Designing a minibinder against an AbiEii/AbiGii toxin family protein

The target was a nucleotidyl transferase AbiEii/AbiGii toxin family protein from Actinomycetes.

Target sequence: MARTRTPRQALGEHFAEKLHALTRDYGDWPNTRVKDLVDLVLLIENGLAPDGELVDVCRHVFTVRATHALPEEIPDLPPRWDIDYPTQAQGLTNVPADLSSALGFVRDFWQRTIACDHGGRERH

Starting binder sequence: HLKLILEAYEKFKKFPNPEDGLKEVYKIFKENNDPEEYREMKEEMKKEVKKMGVSEEERRKLENFVDYVFDQLEYLLEEEEEEALLSASQ

Modelled complex:
């Protein structure tokens, strides 16, 4: 039988999927998921908490998809996104208008989130 | 199914930008509304690509293309579900 996810679990899963898509390298094919950066900003603004449960959800999604490792730092994005991002952010009141601000906002959230990872920081 | 992906790959290379290529590939596959089927098709096609008698470089390009296409289709379905949920909340 299908299981009903809580709204909080759905937000965490959406964040994890968007983060995975944002950081995916397709080799010769350009990552064009500029809207995923916008969506990450909106998910954070919609109340997603930077906590260990989110790290666990992200680790699960990245493990299932098995294409690349969960990043400790969100990498630089393609330079042409400086042009593409403002178009996707146009008309959105609470979304930064420029790429650097949006990426910085998401990077700060992610740094705070991974700092909550109990399993990763206490290694001996 | 491999033949279909190879034809899409050759068409995709001819487009001046990736968005136009993706539109043509989406026409082939958008009738499928089940993300699990996309994931299954992706893995099956990657297995077939690994068996091809081509250079390692060409194999890697085809695997990345398969991942790219099916990931975009799956993301499209997730966006449609998200939009439907937001509309229903009104």
């Amino acid at each position: 039988m299908a299981r009903t996810r809580t709204p909080r679990q759905a937000l965490g899963e959406h964040f994890a999927e968007k983060l995975h898509a944002l950081t995916r390298d397709y080799g010769d094919w350009p990552n064009t998921r500029v809207k995923d950066l916008v969506d990450l900003v909106l998910l954070i603004e919609n109340g997603l908490a930077p906590d260990g449960e989110l790290v666990d959800v992200c680790r699960h999604v990245f493990t299932v998809r098995a294409t690349h490792a969960l990043p400790e730092e969100i990498p630089d994005l393609p330079p042409r996104w400086d042009i593409d991002y403002p178009t996707q952010a146009q008309g959105l009141t609470n979304v930064p208008a420029d790429l650097s601000s949006a990426l910085g906002f998401v990077r700060d959230f992610w740094q705070r989130t991974i700092a909550c990872d109990h399993g990763g920081r206490e290694r001996h | 199914h491999l033949k279909l992906i190879l034809e899409a790959y050759e068409k995709f290379k001819k487009f001046p930008n990736p968005e136009d290529g993706l539109k043509e590939v989406y026409k082939i596959f958008k009738e499928n509304n089940d993300p699990e089927e996309y994931r299954e098709m992706k893995e099956e096609m990657k297995k077939e690509v690994k068996k091809m008698g081509v250079s390692e470089e060409e194999r890697r390009k085809l695997e990345n293309f398969v991942d790219y296409v099916f990931d975009q289709l799956e993301y499209l379905l997730e966006e449609e579900e998200e939009e439907a949920l937001l509309s229903a909340s009104q």

All structures and binding effects here are model predictions, so experiments might show something different.

1. The first variant put D67S and E74Y into helix 4 of the starting binder, the initial template, whose placement on the target was too uncertain to assign contacts. The pair was predicted to disfavor complex formation and was dropped. No reliable binding mode emerged, so the cost of removing these two acids had no structural explanation.

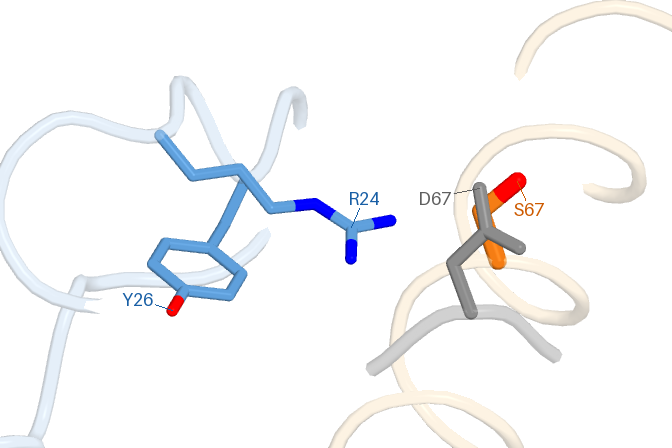
D67S near target Arg24 and Tyr26, with the old side chain in gray, the new one in orange and target residues in blue. Each close-up shows one of several predicted models, with close polar atoms joined by dashes; the text counts only contacts that most of the models share.

2. L22Q replaced a helix 2 leucine, which had no known partner, with a polar amide. This variant was predicted to bind about as tightly as the template. Its placement remained uncertain, and Leu22 stayed.

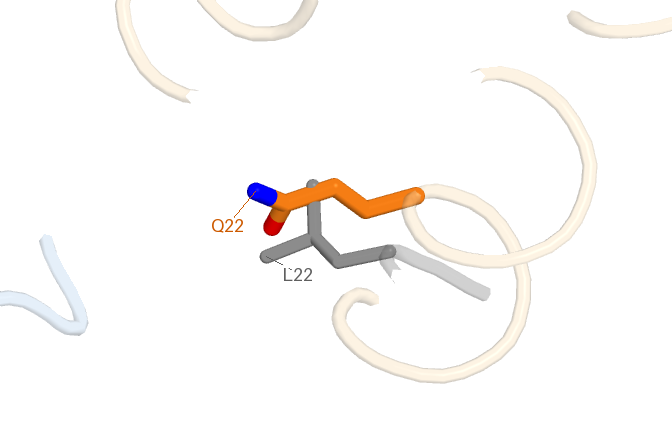
L22Q, with no target residue near enough to be drawn.

3. P18I in helix 2 and Y68Q in helix 4 changed two more residues with unresolved contacts. With both introduced, the computed affinity fell, and neither was kept. Losing the proline's rigidity or the aromatic ring could have mattered, but there was no dependable complex to judge from.

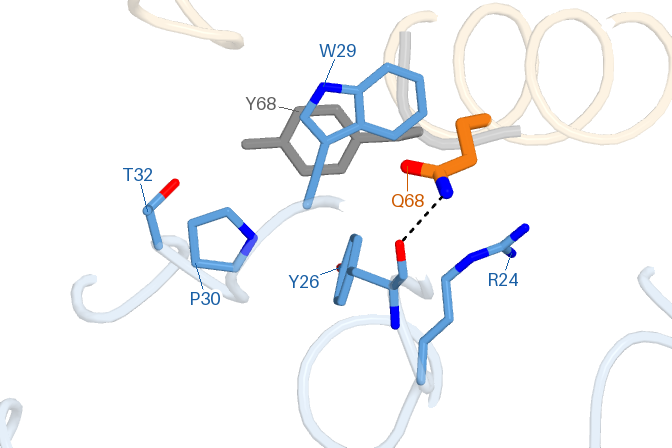
Y68Q with target Tyr26, Trp29, Pro30 and Thr32.

4. D67Y and Y68L effectively moved a tyrosine one place back along helix 4 of the still unplaced template. The modelled interaction was undermined, and the pair was discarded. This variant also lacked a clear binding mode, leaving the cause open.

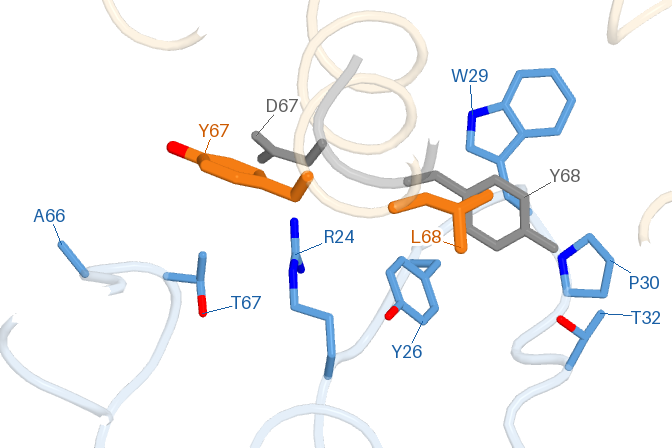
D67Y and Y68L near target Arg24, Tyr26, Trp29 and Thr32.

5. K61R exchanged a helix 4 lysine, with no assignable contacts, for another basic residue. Taken on its own, it appeared binding-neutral in the prediction. Arg61 did rest against target Asp28 and form a salt bridge, but such pairs often gain little when exposed to water. The template kept Lys61.

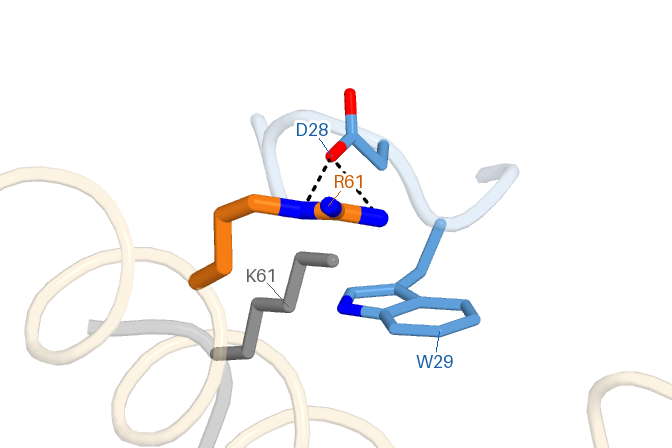
K61R beside target Asp28 and Trp29.

6. K61R returned with F12L in helix 1, where the original partners were equally uncertain. The prediction was that the pair left complex formation essentially unaffected, and it was not adopted. Leu12 lay against target Trp29 while Arg61 again paired with target Asp28. Comparison with variant 5 suggested that position 12 tolerated either hydrophobic residue.

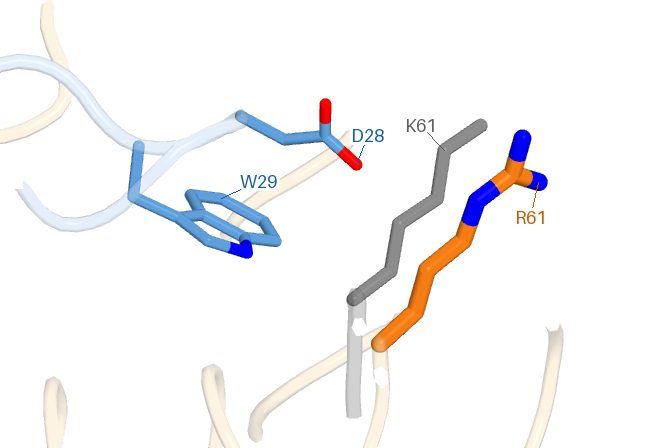
The K61R substitution of this pair, with target Asp28 and Trp29.

7. K61M and N64Y replaced two polar residues a helical turn apart, neither with established contacts. This variant was computed to bind less tightly than the template and was set aside. It could not be placed reliably, so contacts offered no explanation.

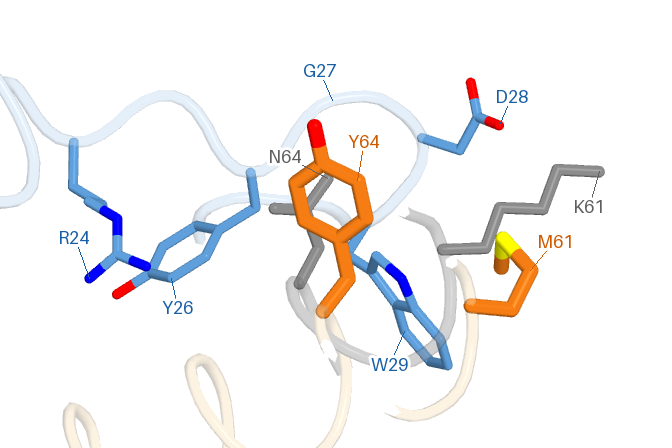
K61M and N64Y near target Tyr26, Asp28 and Trp29.

8. Y9F and Y75F removed the hydroxyls from two binder tyrosines whose partners were unresolved. With these introduced, predicted affinity held steady and the binding mode stayed unclear. Neither hydroxyl seemed important at this stage, and the template was unchanged.

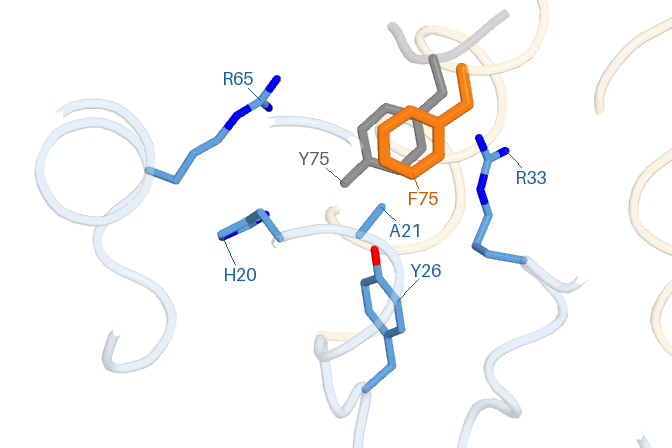
Y75F among target His20, Ala21, Arg33 and Arg65.

9. Y68F removed the hydroxyl from binder Tyr68, again without known prior contacts. Due to this substitution, the modelled interaction was reinforced, and the variant became the template. The binder now had a defined position, with Phe68 nestled against target loop residues Tyr26, Trp29 and Thr32. This patch probably suited an aromatic ring with no hydroxyl to bury, consistent with the poorer showing of the pairs containing Gln68 or Leu68.

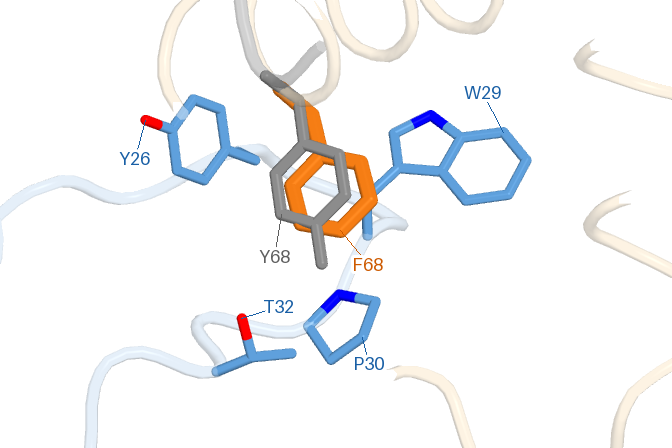
Y68F with target Tyr26, Trp29, Pro30 and Thr32.

10. N64I replaced an asparagine that leaned on target Tyr26. By itself, it appeared to disfavor binding in the model and was dropped. The defined binding mode disappeared, perhaps because isoleucine, branched close to the backbone, fitted poorly against the loop.

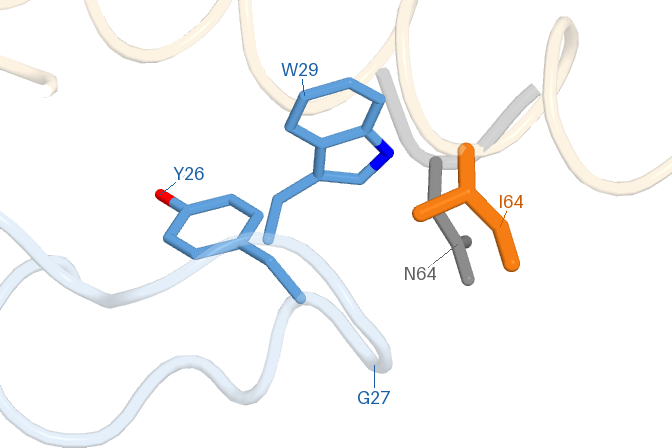
N64I near target Tyr26, Gly27 and Trp29.

11. F65M changed a phenylalanine that contacted target Trp29. According to the prediction, it likely disfavored complex formation, so Phe65 stayed. The binder's position became uncertain, suggesting that a flexible thioether could not replace a flat ring against the indole.

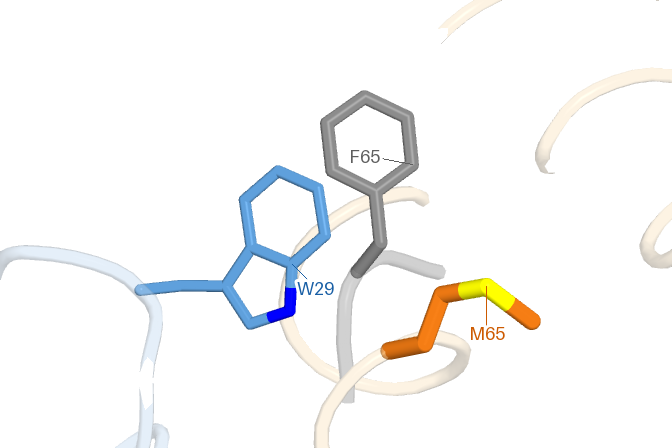
F65M beside target Trp29.

12. R60L and F68R came together. Arg60 had formed a salt bridge with target Asp28, and Phe68 had touched target Tyr26, Trp29 and Thr32. The variant was predicted to bind far less tightly than the template and was rejected. No dependable complex remained. Putting a charge into the aromatic patch was a plausible cause, though the lost bridge could also have contributed.

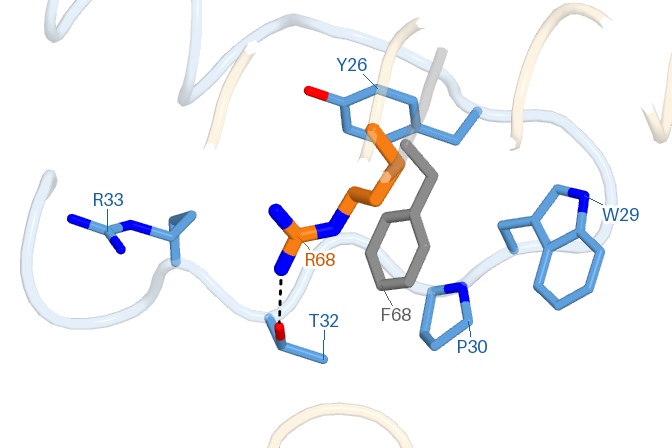
F68R with target Tyr26, Trp29, Thr32 and Arg33.

13. E79D and L85D altered the far end of helix 4. Glu79 had paired with target Arg33 while lying near the target's acidic Asp36 and Asp39, and Leu85 had only grazed target Ala10 and His14. With both introduced, predicted affinity rose, and both entered the template. The shorter Asp79 kept the bridge and remained near Asp36, but no longer near Asp39. Asp85 gained a salt bridge to target Arg5 and a hydrogen bond to His14. Elsewhere, binder Phe68 reached target Pro30, although two contacts with target Tyr26 were lost. Less repulsion, the new polar contacts, or both could explain the gain.

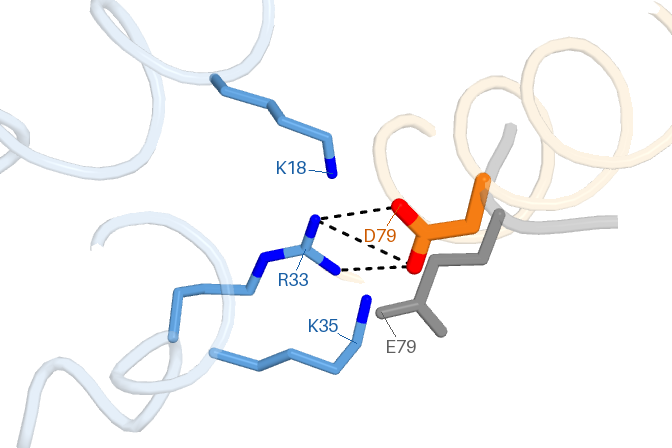
E79D near target Lys18, Arg33 and Lys35.

14. The next variant combined N64M and Y75D. Asn64 had touched target Tyr26, while Tyr75 had hydrogen-bonded to target His20 and lain against it, Ala21, Arg33 and Arg65. The computed interaction was reinforced, and both substitutions were carried forward. Met64 spanned target Tyr26 and Trp29, Asp75 traded the ring's contacts for a salt bridge with Arg65, and binder Gln72 moved its hydrogen bond from target Tyr26 to Thr32. Unbranched methionine may have fitted where isoleucine had not, but its contribution was not isolated.

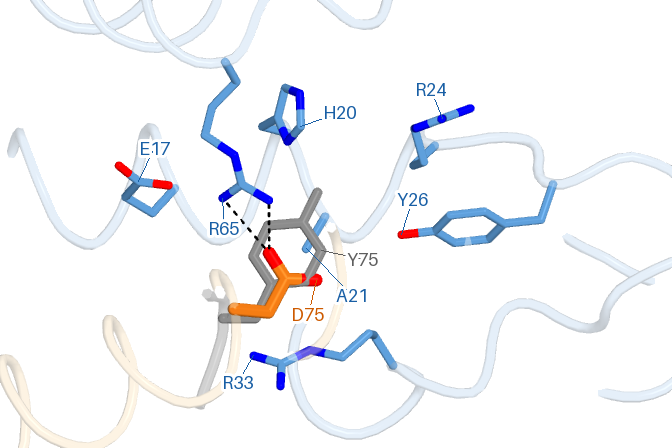
Y75D among target His20, Ala21, Arg33 and Arg65.

15. D71E lengthened an aspartate that bridged to target Arg24, touched Tyr26 and made a backbone hydrogen bond with Arg65. Taken alone, it was predicted to disfavor binding strongly, and the template stood. Glu71 kept those contacts and added a bridge to Arg65, but binder Asp67 and Glu74 lost their bridges to target Arg24 and Arg65, respectively. With binder Asp75 now also reaching Arg24, the clustered acids may have been competing for the same arginines.

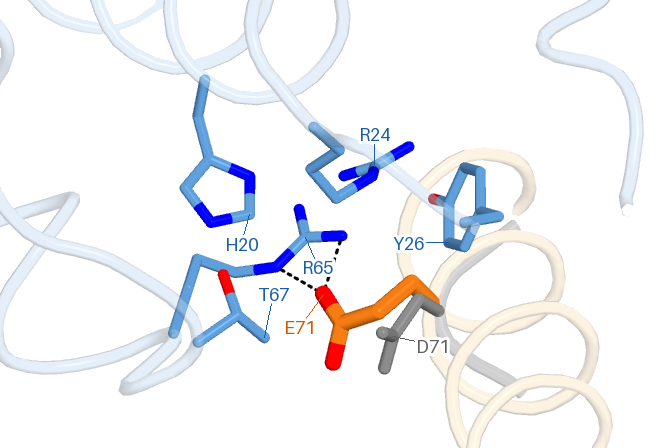
D71E with target Arg24, Tyr26, Arg65 and Thr67.

16. L22Q was paired with M64N. Leu22 had only brushed target Thr32, whereas Met64 had covered target Tyr26 and Trp29. The pair was predicted to disfavor complex formation heavily and was discarded. Asn64 touched Tyr26 and hydrogen-bonded to target Arg24, but the binder shifted, and both position 64 and binder Lys61 lost hold of Trp29. Since L22Q had been neutral in the starting binder, losing methionine was the likelier cause.

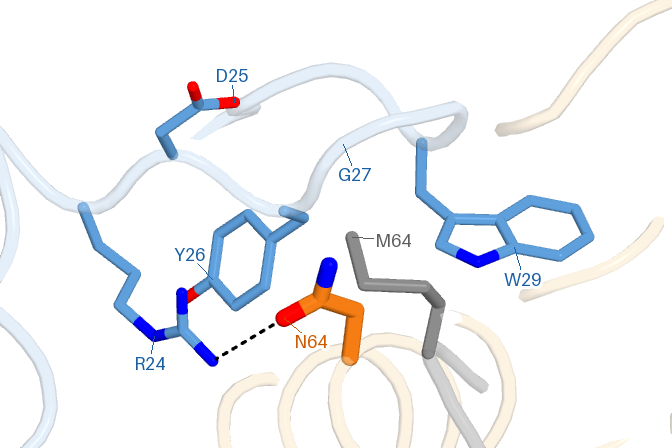
M64N near target Arg24, Tyr26 and Trp29.

17. Q72I and D79E replaced a glutamine that touched target Tyr26 and hydrogen-bonded to Thr32, and an aspartate that bridged to target Arg33 and Lys35. This variant was expected to bind much less tightly than the template and was not kept. Its placement was unreliable. Glu79 had been compatible with a defined complex earlier, which cast more suspicion on Ile72 without settling the matter.

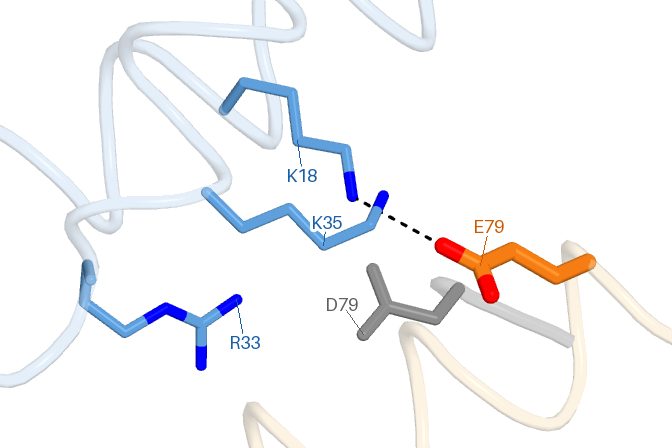
D79E near target Lys18, Arg33 and Lys35.

18. D71E was combined with D75Y. Asp71 had contacted target Arg24, Tyr26 and Arg65, and Asp75 had paired with Arg65. With both introduced, the modelled affinity rose, and the variant became the template. Glu71 bridged to Arg24 and hydrogen-bonded to Tyr26, while Tyr75 regained its hydrogen bond to target His20 and its contacts with Ala21, Arg33 and Arg65. Only position 75 distinguished this from variant 15, so Glu71 fared far better beside tyrosine than beside aspartate, possibly because the ring restored packing and relieved the crowding of acids.

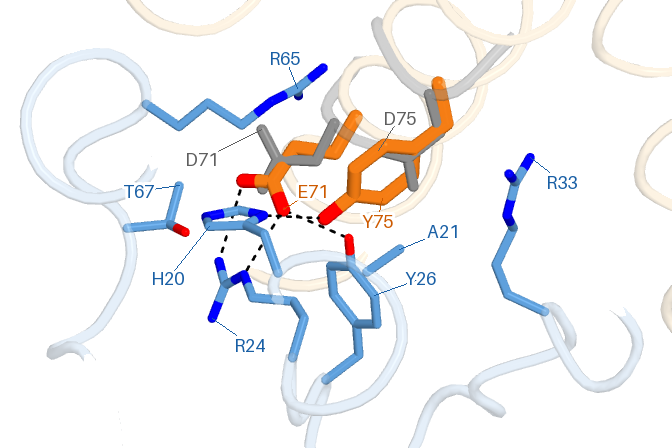
D71E and D75Y with target His20, Arg24, Tyr26, Arg33 and Arg65.

Variant 18 was the best design overall, carrying N64M, Y68F, D71E, E79D and L85D, all in helix 4. It had a confidently modelled interface and was predicted to bind far better than the starting binder.

Final sequence: HLKLILEAYEKFKKFPNPEDGLKEVYKIFKENNDPEEYREMKEEMKKEVKKMGVSEEERRKLEMFVDFVFEQLEYLLEDEEEEADLSASQ

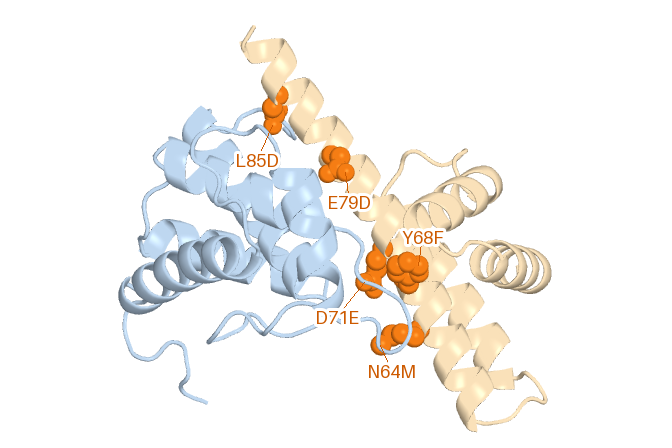
The final complex, with the target in pale blue, the binder in pale orange and side chains that differ from the start as orange spheres.

For this target, the predictions favored a nonpolar surface against the loop holding Tyr26, Trp29 and Pro30. On the binder, that meant phenylalanine at 68 and 65, each supported by a single substitution, and probably a flexible methionine at 64. Further along the helix, they favored a hydrogen-bonding glutamine at 72 and, when 71 was glutamate, a tyrosine at 75 reaching target His20.

Around that core, the preferred design matched acids to the target's basic residues: binder Asp67 and Glu71 to Arg24, Glu74 to Arg65, Asp79 to Arg33 and Asp85 to Arg5, though most were tested only in paired substitutions. The predictions argued against isoleucine at 64 and perhaps 72, methionine at 65, polar or charged groups at 68, and crowding Glu71 together with Asp75.